Sequence changes in a minibinder against a Helsingorvirus DNA methylase

The starting design was a 67-residue minibinder that laid its first strand alongside a strand of its target, a DNA methylase from Helsingorvirus.

Target sequence: MNDRIKILNKLADEIKSLPVLVIGTHNQNILEGSDDRYGLIFIDGDHSAEQVEKDIVNAWKALNPGGAIAINNCKPYTKEMQTMPRMQSQWTGDTWRAVEGFKKEYPAIRTQDLGGKYGMIAIHKTKRKGKTPKIGFIDNESTYEEMRAIWDKED

Starting design: RLPRYVVELRHRGHRVQVDIALVPEGDRWHPRVPRVRAPASIPRADLRELAQRALDAMRRFLREDDR

Backbone model:
């Protein structure tokens, strides 16, 4: 059983977070202009880097201090899994470009590899005030092959 | 104990939250016990529809994990 829910429940327990918000295609931009706060926000909607970047920025604003963003589909196994547009059923989009770009732009913000079928990454918000992520961090320079090689060394 | 999962929906210009429990049964998770949090102006019949929309969205989300 590929079990995103077990991973999310474990993360929620570790950070003591009580509402888990799921961002999917049904509510893709729901956090725009929201004053609601969440302990854990799971991003699993549109898998384009542009939408994932937007989702990260909006989710950060909606996180309680000490909360986390969990992002699905961050480490595709093959080049075909991450093409834009989608060409097969097993597909991550180019989500990785937003997440890896985020890591490069905000190295002081803690990220965590949660594992999972196509790689889930957590972004942690400290309880102290720090940098606020802004649009403009997508990695359009790296090739998939370069990034896969990096992930392979990490694994 | 188990975290609540929230599905947020837009309905007729209102932001609506539906709290859902994810309960394990065998090798699968099942959405249960939807609780709609919405403005009082929203009709009771709409609350039932919103609960079902949130359950369906969560079921879709859970099915995609099996790809």
């Amino acid at each position: 059983m590929n079990d995103r829910i077990k991973i999310l429940n474990k993360l929620a327990d570790e950070i003591k977070s009580l509402p888990v918000l799921v961002i999917g295609t049904h509510n893709q931009n729901i956090l725009e202009g929201s004053d609601d706060r969440y302990g854990l926000i799971f991003i699993d909607g549109d898998h384009s880097a542009e939408q994932v970047e937007k989702d990260i920025v909006n989710a950060w604003k909606a996180l309680n201090p000490g909360g986390a963003i969990a992002i699905n589909n961050c480490k595709p196994y093959t080049k075909e899994m991450q093409t834009m547009p989608r060409m097969q059923s097993q597909w991550t989009g180019d989500t990785w470009r937003a997440v890896e770009g985020f890591k490069k732009e905000y190295p002081a913000i803690r990220t965590q590899d949660l594992g999972g079928k196509y790689g889930m990454i957590a972004i942690h918000k400290t309880k102290r005030k720090g940098k606020t992520p802004k649009i403009g961090f997508i990695d359009n320079e790296s090739t998939y092959e370069e990034m896969r090689a990096i992930w392979d060394k990490e694994d | 104990r188990l975290p609540r999962y929230v599905v947020e929906l837009r309905h007729r210009g209102h932001r609506v939250q539906v709290d859902i429990a994810l309960v394990p049964e065998g090798d699968r998770w099942h959405p249960r016990v939807p609780r709609v949090r919405a403005p009082a102006s929203i009709p009771r019949a709409d609350l039932r529809e919103l609960a079902q929309r949130a359950l369906d969205a969560m079921r879709r989300f859970l099915r995609e994990d099996d790809r």

All structures and outcomes here were computed rather than measured, with each mutation judged by its effect on a predicted interface.

Binder residues Arg4 and Val6 made backbone hydrogen bonds to target Val20 and Val22. On one side of this pairing, the binder's Tyr5, Leu22, Trp29 and Leu62 gathered around Ile5 of a target helix. Further along, the binder's Glu8, Arg15 and Gln17 met the target loop running from Ile30 to Tyr38. Each new design was made from the best one so far, called the template.

The first design, with leucine in place of Phe61 and glycine in place of Glu64, ranked higher than the start. In the binder's helix, leucine kept the hydrophobic contacts with target Val22 and Phe42 but no longer pressed against target Arg4 and Asp44. Glycine, in the following loop, removed a negative charge that had lain near target Asp44. Relief of that repulsion or a better fit of leucine could explain the gain, and both mutations entered the template.

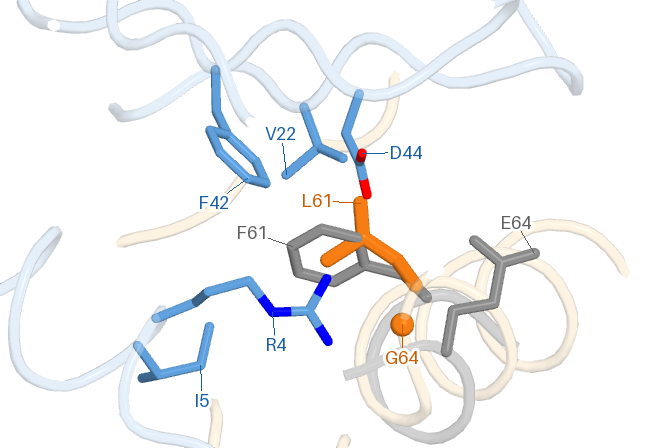
Leucine in place of Phe61 and glycine in place of Glu64 near target Arg4, Val22, Phe42 and Asp44, with old side chains gray, new ones orange and target residues blue. These views use one predicted model apiece and draw its polar contacts as dashes; only those that persist from model to model count as bonds in the text.

Tryptophan in place of Arg4, with isoleucine in place of Arg10, scored far below the template. Tryptophan preserved the strand's backbone bond to target Val20 and lay against target Pro19, but gave up arginine's salt bridge to target Asp13 and its contact with target Leu18. Isoleucine made firmer contact with target Ile30. The added hydrophobic contacts may have been a poor exchange for the charge pair.

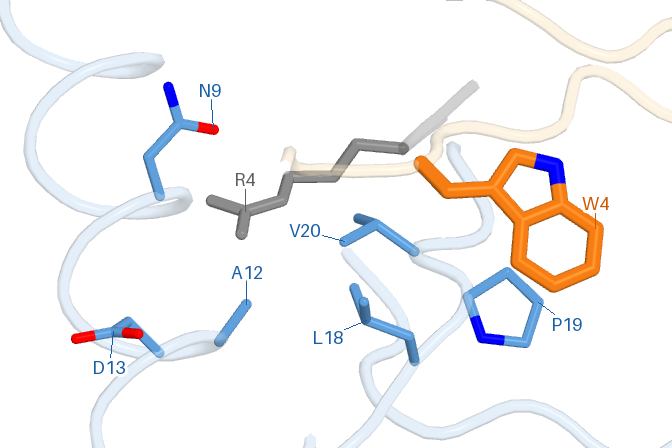
Tryptophan in place of Arg4, with target Asp13, Leu18, Pro19 and Val20.

Glutamine in place of Arg4 and phenylalanine in place of Leu61 gave a much poorer predicted binder. Glutamine still reached target Leu18 but, being neutral, made no salt bridge to target Asp13. The restored phenylalanine touched more of the target helix, while binder Val6 lost its backbone bond to target Val22. Both the missing charge and the loosened strand pairing were plausible causes.

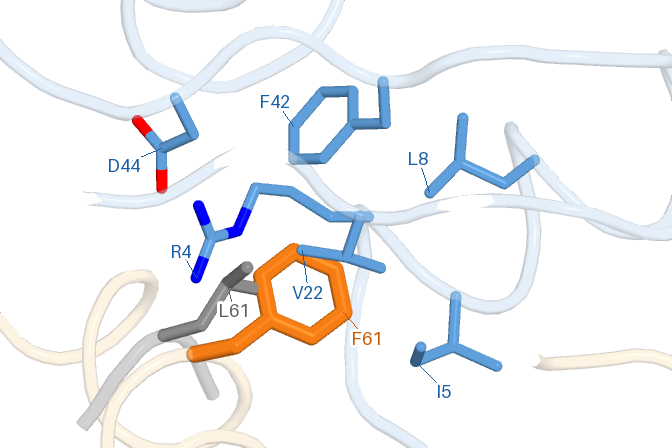
Phenylalanine in place of Leu61, with target Arg4, Ile5, Leu8, Val22 and Phe42.

With tyrosine in place of Val7 and glutamate in place of Asp65, the predicted effect was strongly negative. Tyrosine rested on target Val22 and His26, which valine had only grazed. Glutamate lost the loop's hydrogen bond to target Asn73, and binder Leu22 and Trp29 both came away from target Ile5. That opening of the hydrophobic cluster may have outweighed the ring's new contacts.

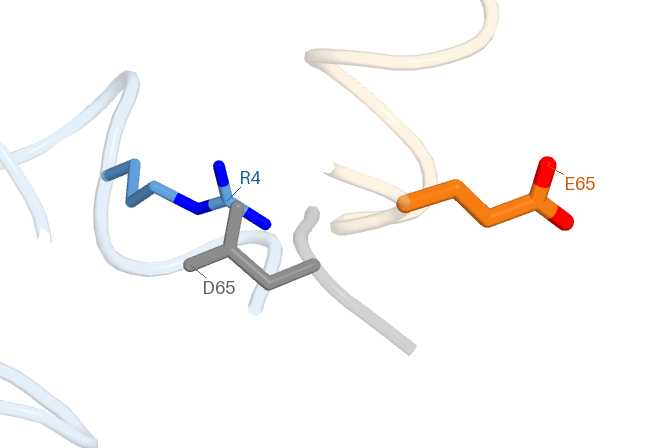
Glutamate in place of Asp65 near target Arg4, with the old binder superposed on the new pose.

Asparagine in place of Asp27, together with methionine in place of Leu62, ranked lower. The loop aspartate had only brushed the target's first residues, and asparagine found no lasting partner. Methionine sat against target Ile5 as leucine had. These small differences did not explain the decline.

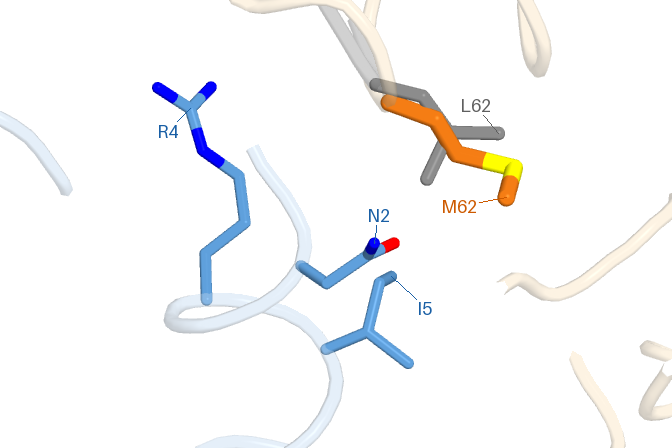
Methionine in place of Leu62, with target Asn2, Arg4 and Ile5.

Histidine in place of Arg15 and phenylalanine in place of Met58 were together predicted to be very damaging. From the second strand, arginine had donated hydrogen bonds to the backbone of target Ile30 and Glu32, whereas the shorter histidine merely leaned on Ile30. Phenylalanine kept methionine's contact with target Val22, but binder Leu22 and Trp29 again left target Ile5. Either the lost reach or the added bulk could have been responsible.

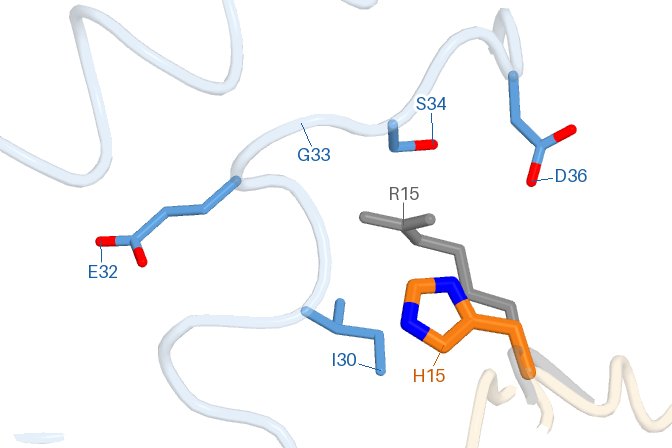
Histidine in place of Arg15, with target Ile30, Glu32, Ser34 and Asp36.

A design with leucine in place of both Tyr5 and Ala57 ranked far lower. In the template, tyrosine had nestled among target Ile5, Leu8 and Val20 and hydrogen-bonded to target Asn9, while alanine touched target His26. The new binder could not be placed reliably, so the loss of tyrosine's combined ring and hydroxyl was only a suspected cause.

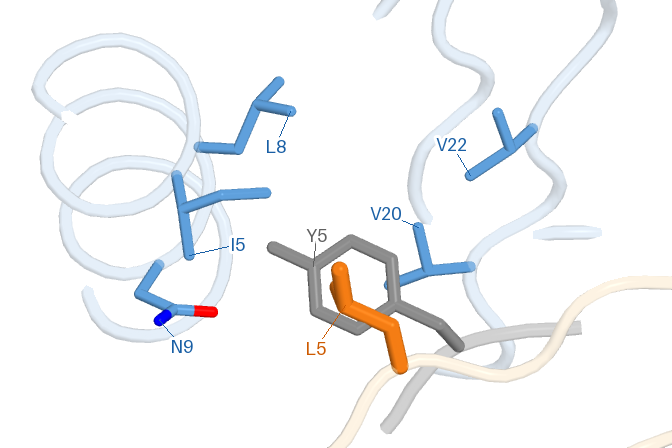
Leucine in place of Tyr5, with target Ile5, Leu8, Asn9, Val20 and Val22.

Tryptophan in place of Val6, with phenylalanine in place of Leu22, scored far below the template. Tryptophan kept the strand pairing and added contact with target Leu21, and phenylalanine still met target Ile5. However, binder Arg15 exchanged its hydrogen bonds to the target loop's backbone for a salt bridge with target Asp36, suggesting that the larger side chains had shifted the fit.

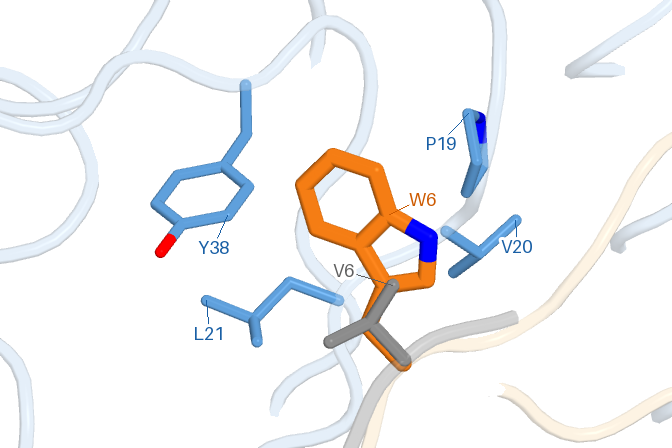
Tryptophan in place of Val6, with target Pro19, Val20, Leu21 and Tyr38.

Glutamate in place of Asp27 and asparagine in place of Asp66 made a poorer predicted binder. Binder position 27 remained at the fringe of the interface. In the tail, asparagine made hydrogen bonds involving target Asn73, Arg86 and Trp91, but aspartate's salt bridge to target Lys117 disappeared. The neutral contacts may not have made up for it.

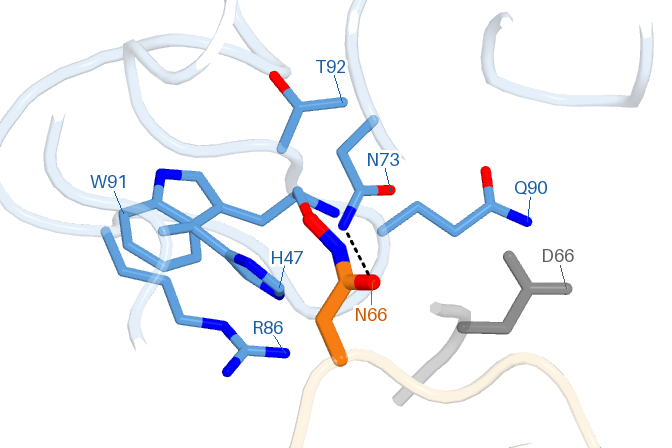
Asparagine in place of Asp66 near target Asn73, Arg86 and Trp91, with the old binder superposed on the new pose.

For asparagine in place of Arg4 and valine in place of Arg10, the predicted effect was large and negative. Asparagine retained only the backbone bond to target Val20, while valine settled against target Ile30. Every replacement of binder Arg4 had now accompanied a steep fall, which pointed to a role for its long, charged side chain, although none was tested alone.

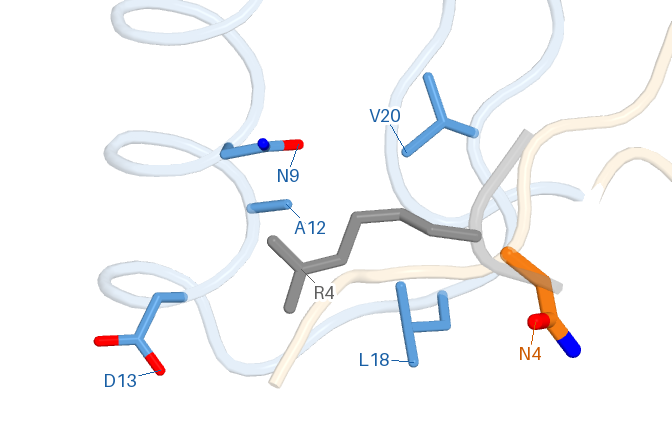
Asparagine in place of Arg4, with target Asp13, Leu18 and Val20.

Isoleucine in place of Gln17, with tyrosine in place of Trp29, ranked lower. Isoleucine could not reproduce glutamine's hydrogen bond to target Asp36 and only skimmed target Tyr38. On the third strand, the smaller ring held on to target Ile5 but lost target Asn2. Either loss might have accounted for the result.

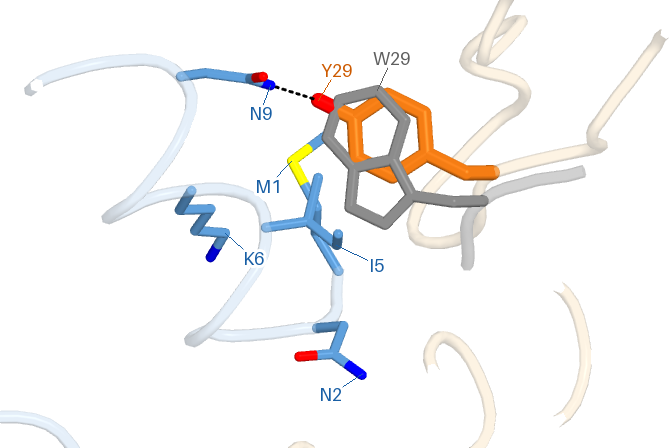
Tyrosine in place of Trp29, with target Asn2, Ile5 and Lys6.

Serine in place of Pro39 was predicted to be damaging. Neither residue made persistent contact with the target, yet binder Trp29 lost target Ile5 and binder Arg15 rearranged its hydrogen bonds. Because proline restricts the backbone, an indirect effect through the shape of this loop was possible.

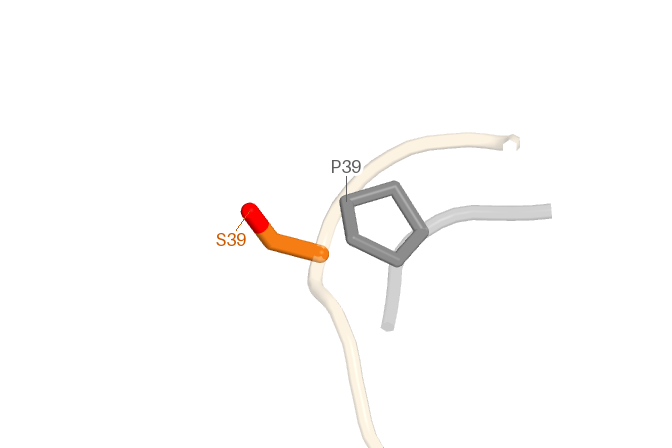
Serine in place of Pro39, with no target residue near enough to be shown.

Phenylalanine in place of Val7 and isoleucine in place of Leu62 gave a better predicted binder. The ring lay against target Val22 and His26, and isoleucine traded contact with target Ile5 for a backbone hydrogen bond to target Asn2. The strand pairing lengthened as binder Arg4 bonded to the backbone of target Leu18, which may have helped, and binder Arg15 swapped its bond to target Glu32 for a salt bridge with target Asp36. Tyrosine at binder position 7 had made the same ring contacts in a much poorer design, so its hydroxyl or the accompanying mutations presumably made the difference. Both new mutations were carried forward.

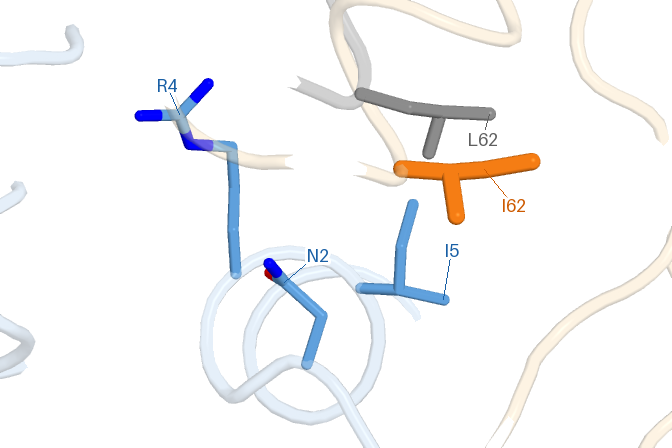
Isoleucine in place of Leu62, with target Asn2, Arg4 and Ile5.

Glutamine in place of Ile62, with alanine in place of Asp66, scored below this new template. Glutamine touched target Ile5, and alanine met target Trp91, where aspartate had made only glancing contact. At the other end of the chain, binder Pro3 lost target Ala12, Leu18 and Val20, a hydrophobic loss that may have mattered more than the local gains.

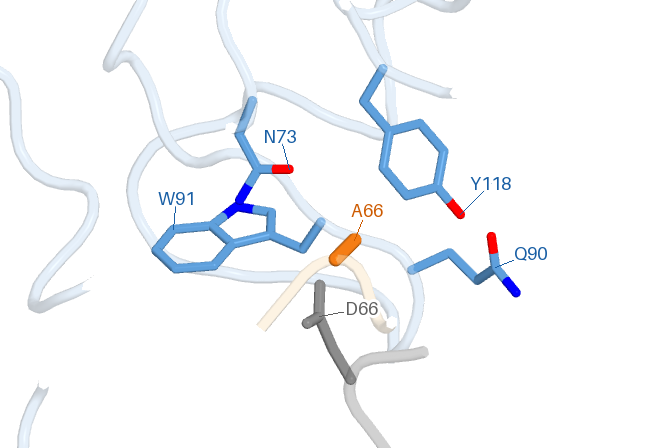
Alanine in place of Asp66 near target Asn73, Gln90, Trp91 and Tyr118, with the old binder superposed on the new pose.

Phenylalanine in place of Leu22, this time alone, ranked far lower. Both side chains contacted target Ile5, but with the ring present, binder Arg4 lost its backbone bond to target Leu18. Extra bulk against the target helix seemed to disturb the strand pairing. This mutation might also have contributed to the earlier fall with tryptophan in place of Val6.

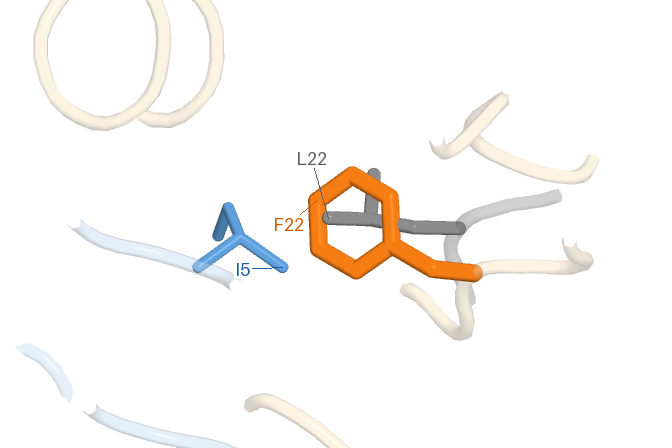
Phenylalanine in place of Leu22, beside target Ile5.

Glutamate in place of Ala57 was predicted to be advantageous and joined the template. Like alanine, it lay against target His26. A carboxylate can complement histidine, but no hydrogen bond or salt bridge appeared between them. The benefit may instead have come from a reseating of the binder's helix, as Leu61 moved from target Arg4 and Ile5 to target Val22, and binder Gly64 gained a backbone hydrogen bond to target Lys117.

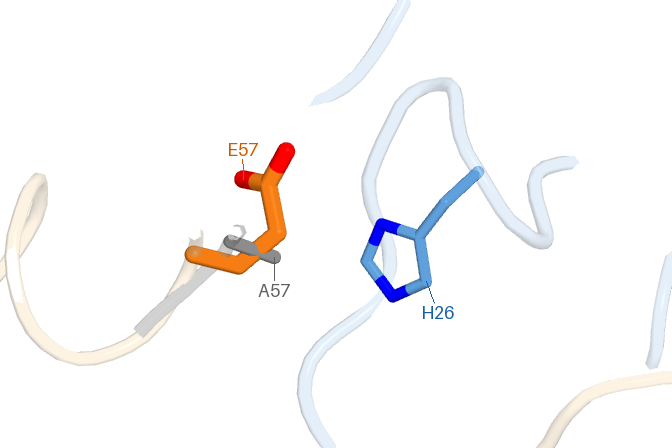
Glutamate in place of Ala57, beside target His26.

Valine in place of Tyr5 and histidine in place of Trp29 produced a far poorer predicted binder. Both original rings had covered target Ile5, and tyrosine had also engaged target Leu8, Asn9, Val20 and Val22. No dependable arrangement of the complex emerged, consistent with the smaller residues leaving too little hydrophobic surface for this patch.

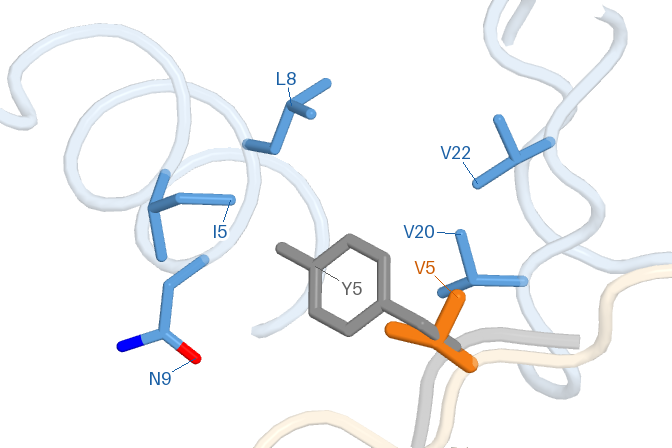
Valine in place of Tyr5, with target Ile5, Leu8, Asn9, Val20 and Val22.

The best design overall was the one that introduced Glu57, which also carried Phe7, Leu61, Ile62 and Gly64. It ranked far higher than the start, and its interface was predicted with confidence.

Final design: RLPRYVFELRHRGHRVQVDIALVPEGDRWHPRVPRVRAPASIPRADLRELAQRALDEMRRLIRGDDR

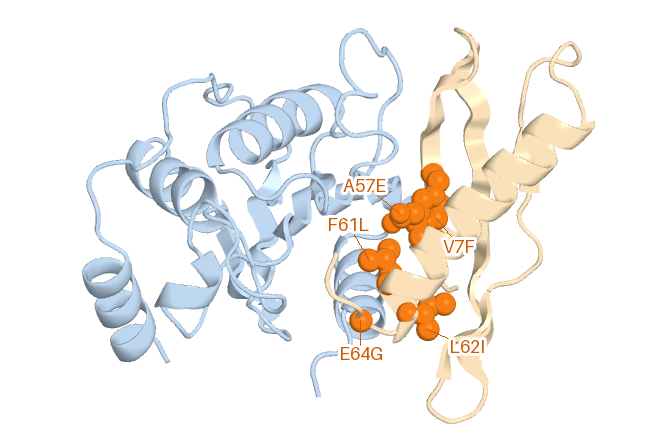
The final complex, with the target pale blue, the binder pale orange and side chains that differ from the start as orange spheres.

The predictions favored a binder whose positions 4 and 6 paired through the backbone with target Leu18, Val20 and Val22. They preferred arginine at binder position 4, although its salt bridge to target Asp13 was absent from the final complex. Around target Ile5 they favored the binder's aromatic Tyr5 and Trp29 with an aliphatic Leu22, and over target Val22, the binder's hydrophobic Phe7 and Leu61. At the polar edges, the preferred binder residues were Arg15 for target Ile30 and Asp36, Glu57 beside target His26, and an uncharged Gly64 where glutamate had faced target Asp44.

The predictions argued most directly against phenylalanine at binder position 22 and serine in place of Pro39, both tested alone. Shrinking the binder's Tyr5, replacing its Arg4 or Arg15, and neutralizing its Asp66 were also disfavored, though only in paired mutations. New contacts alone were a poor guide, since designs that gained them while loosening the strand pairing or the cluster around target Ile5 generally ranked lower.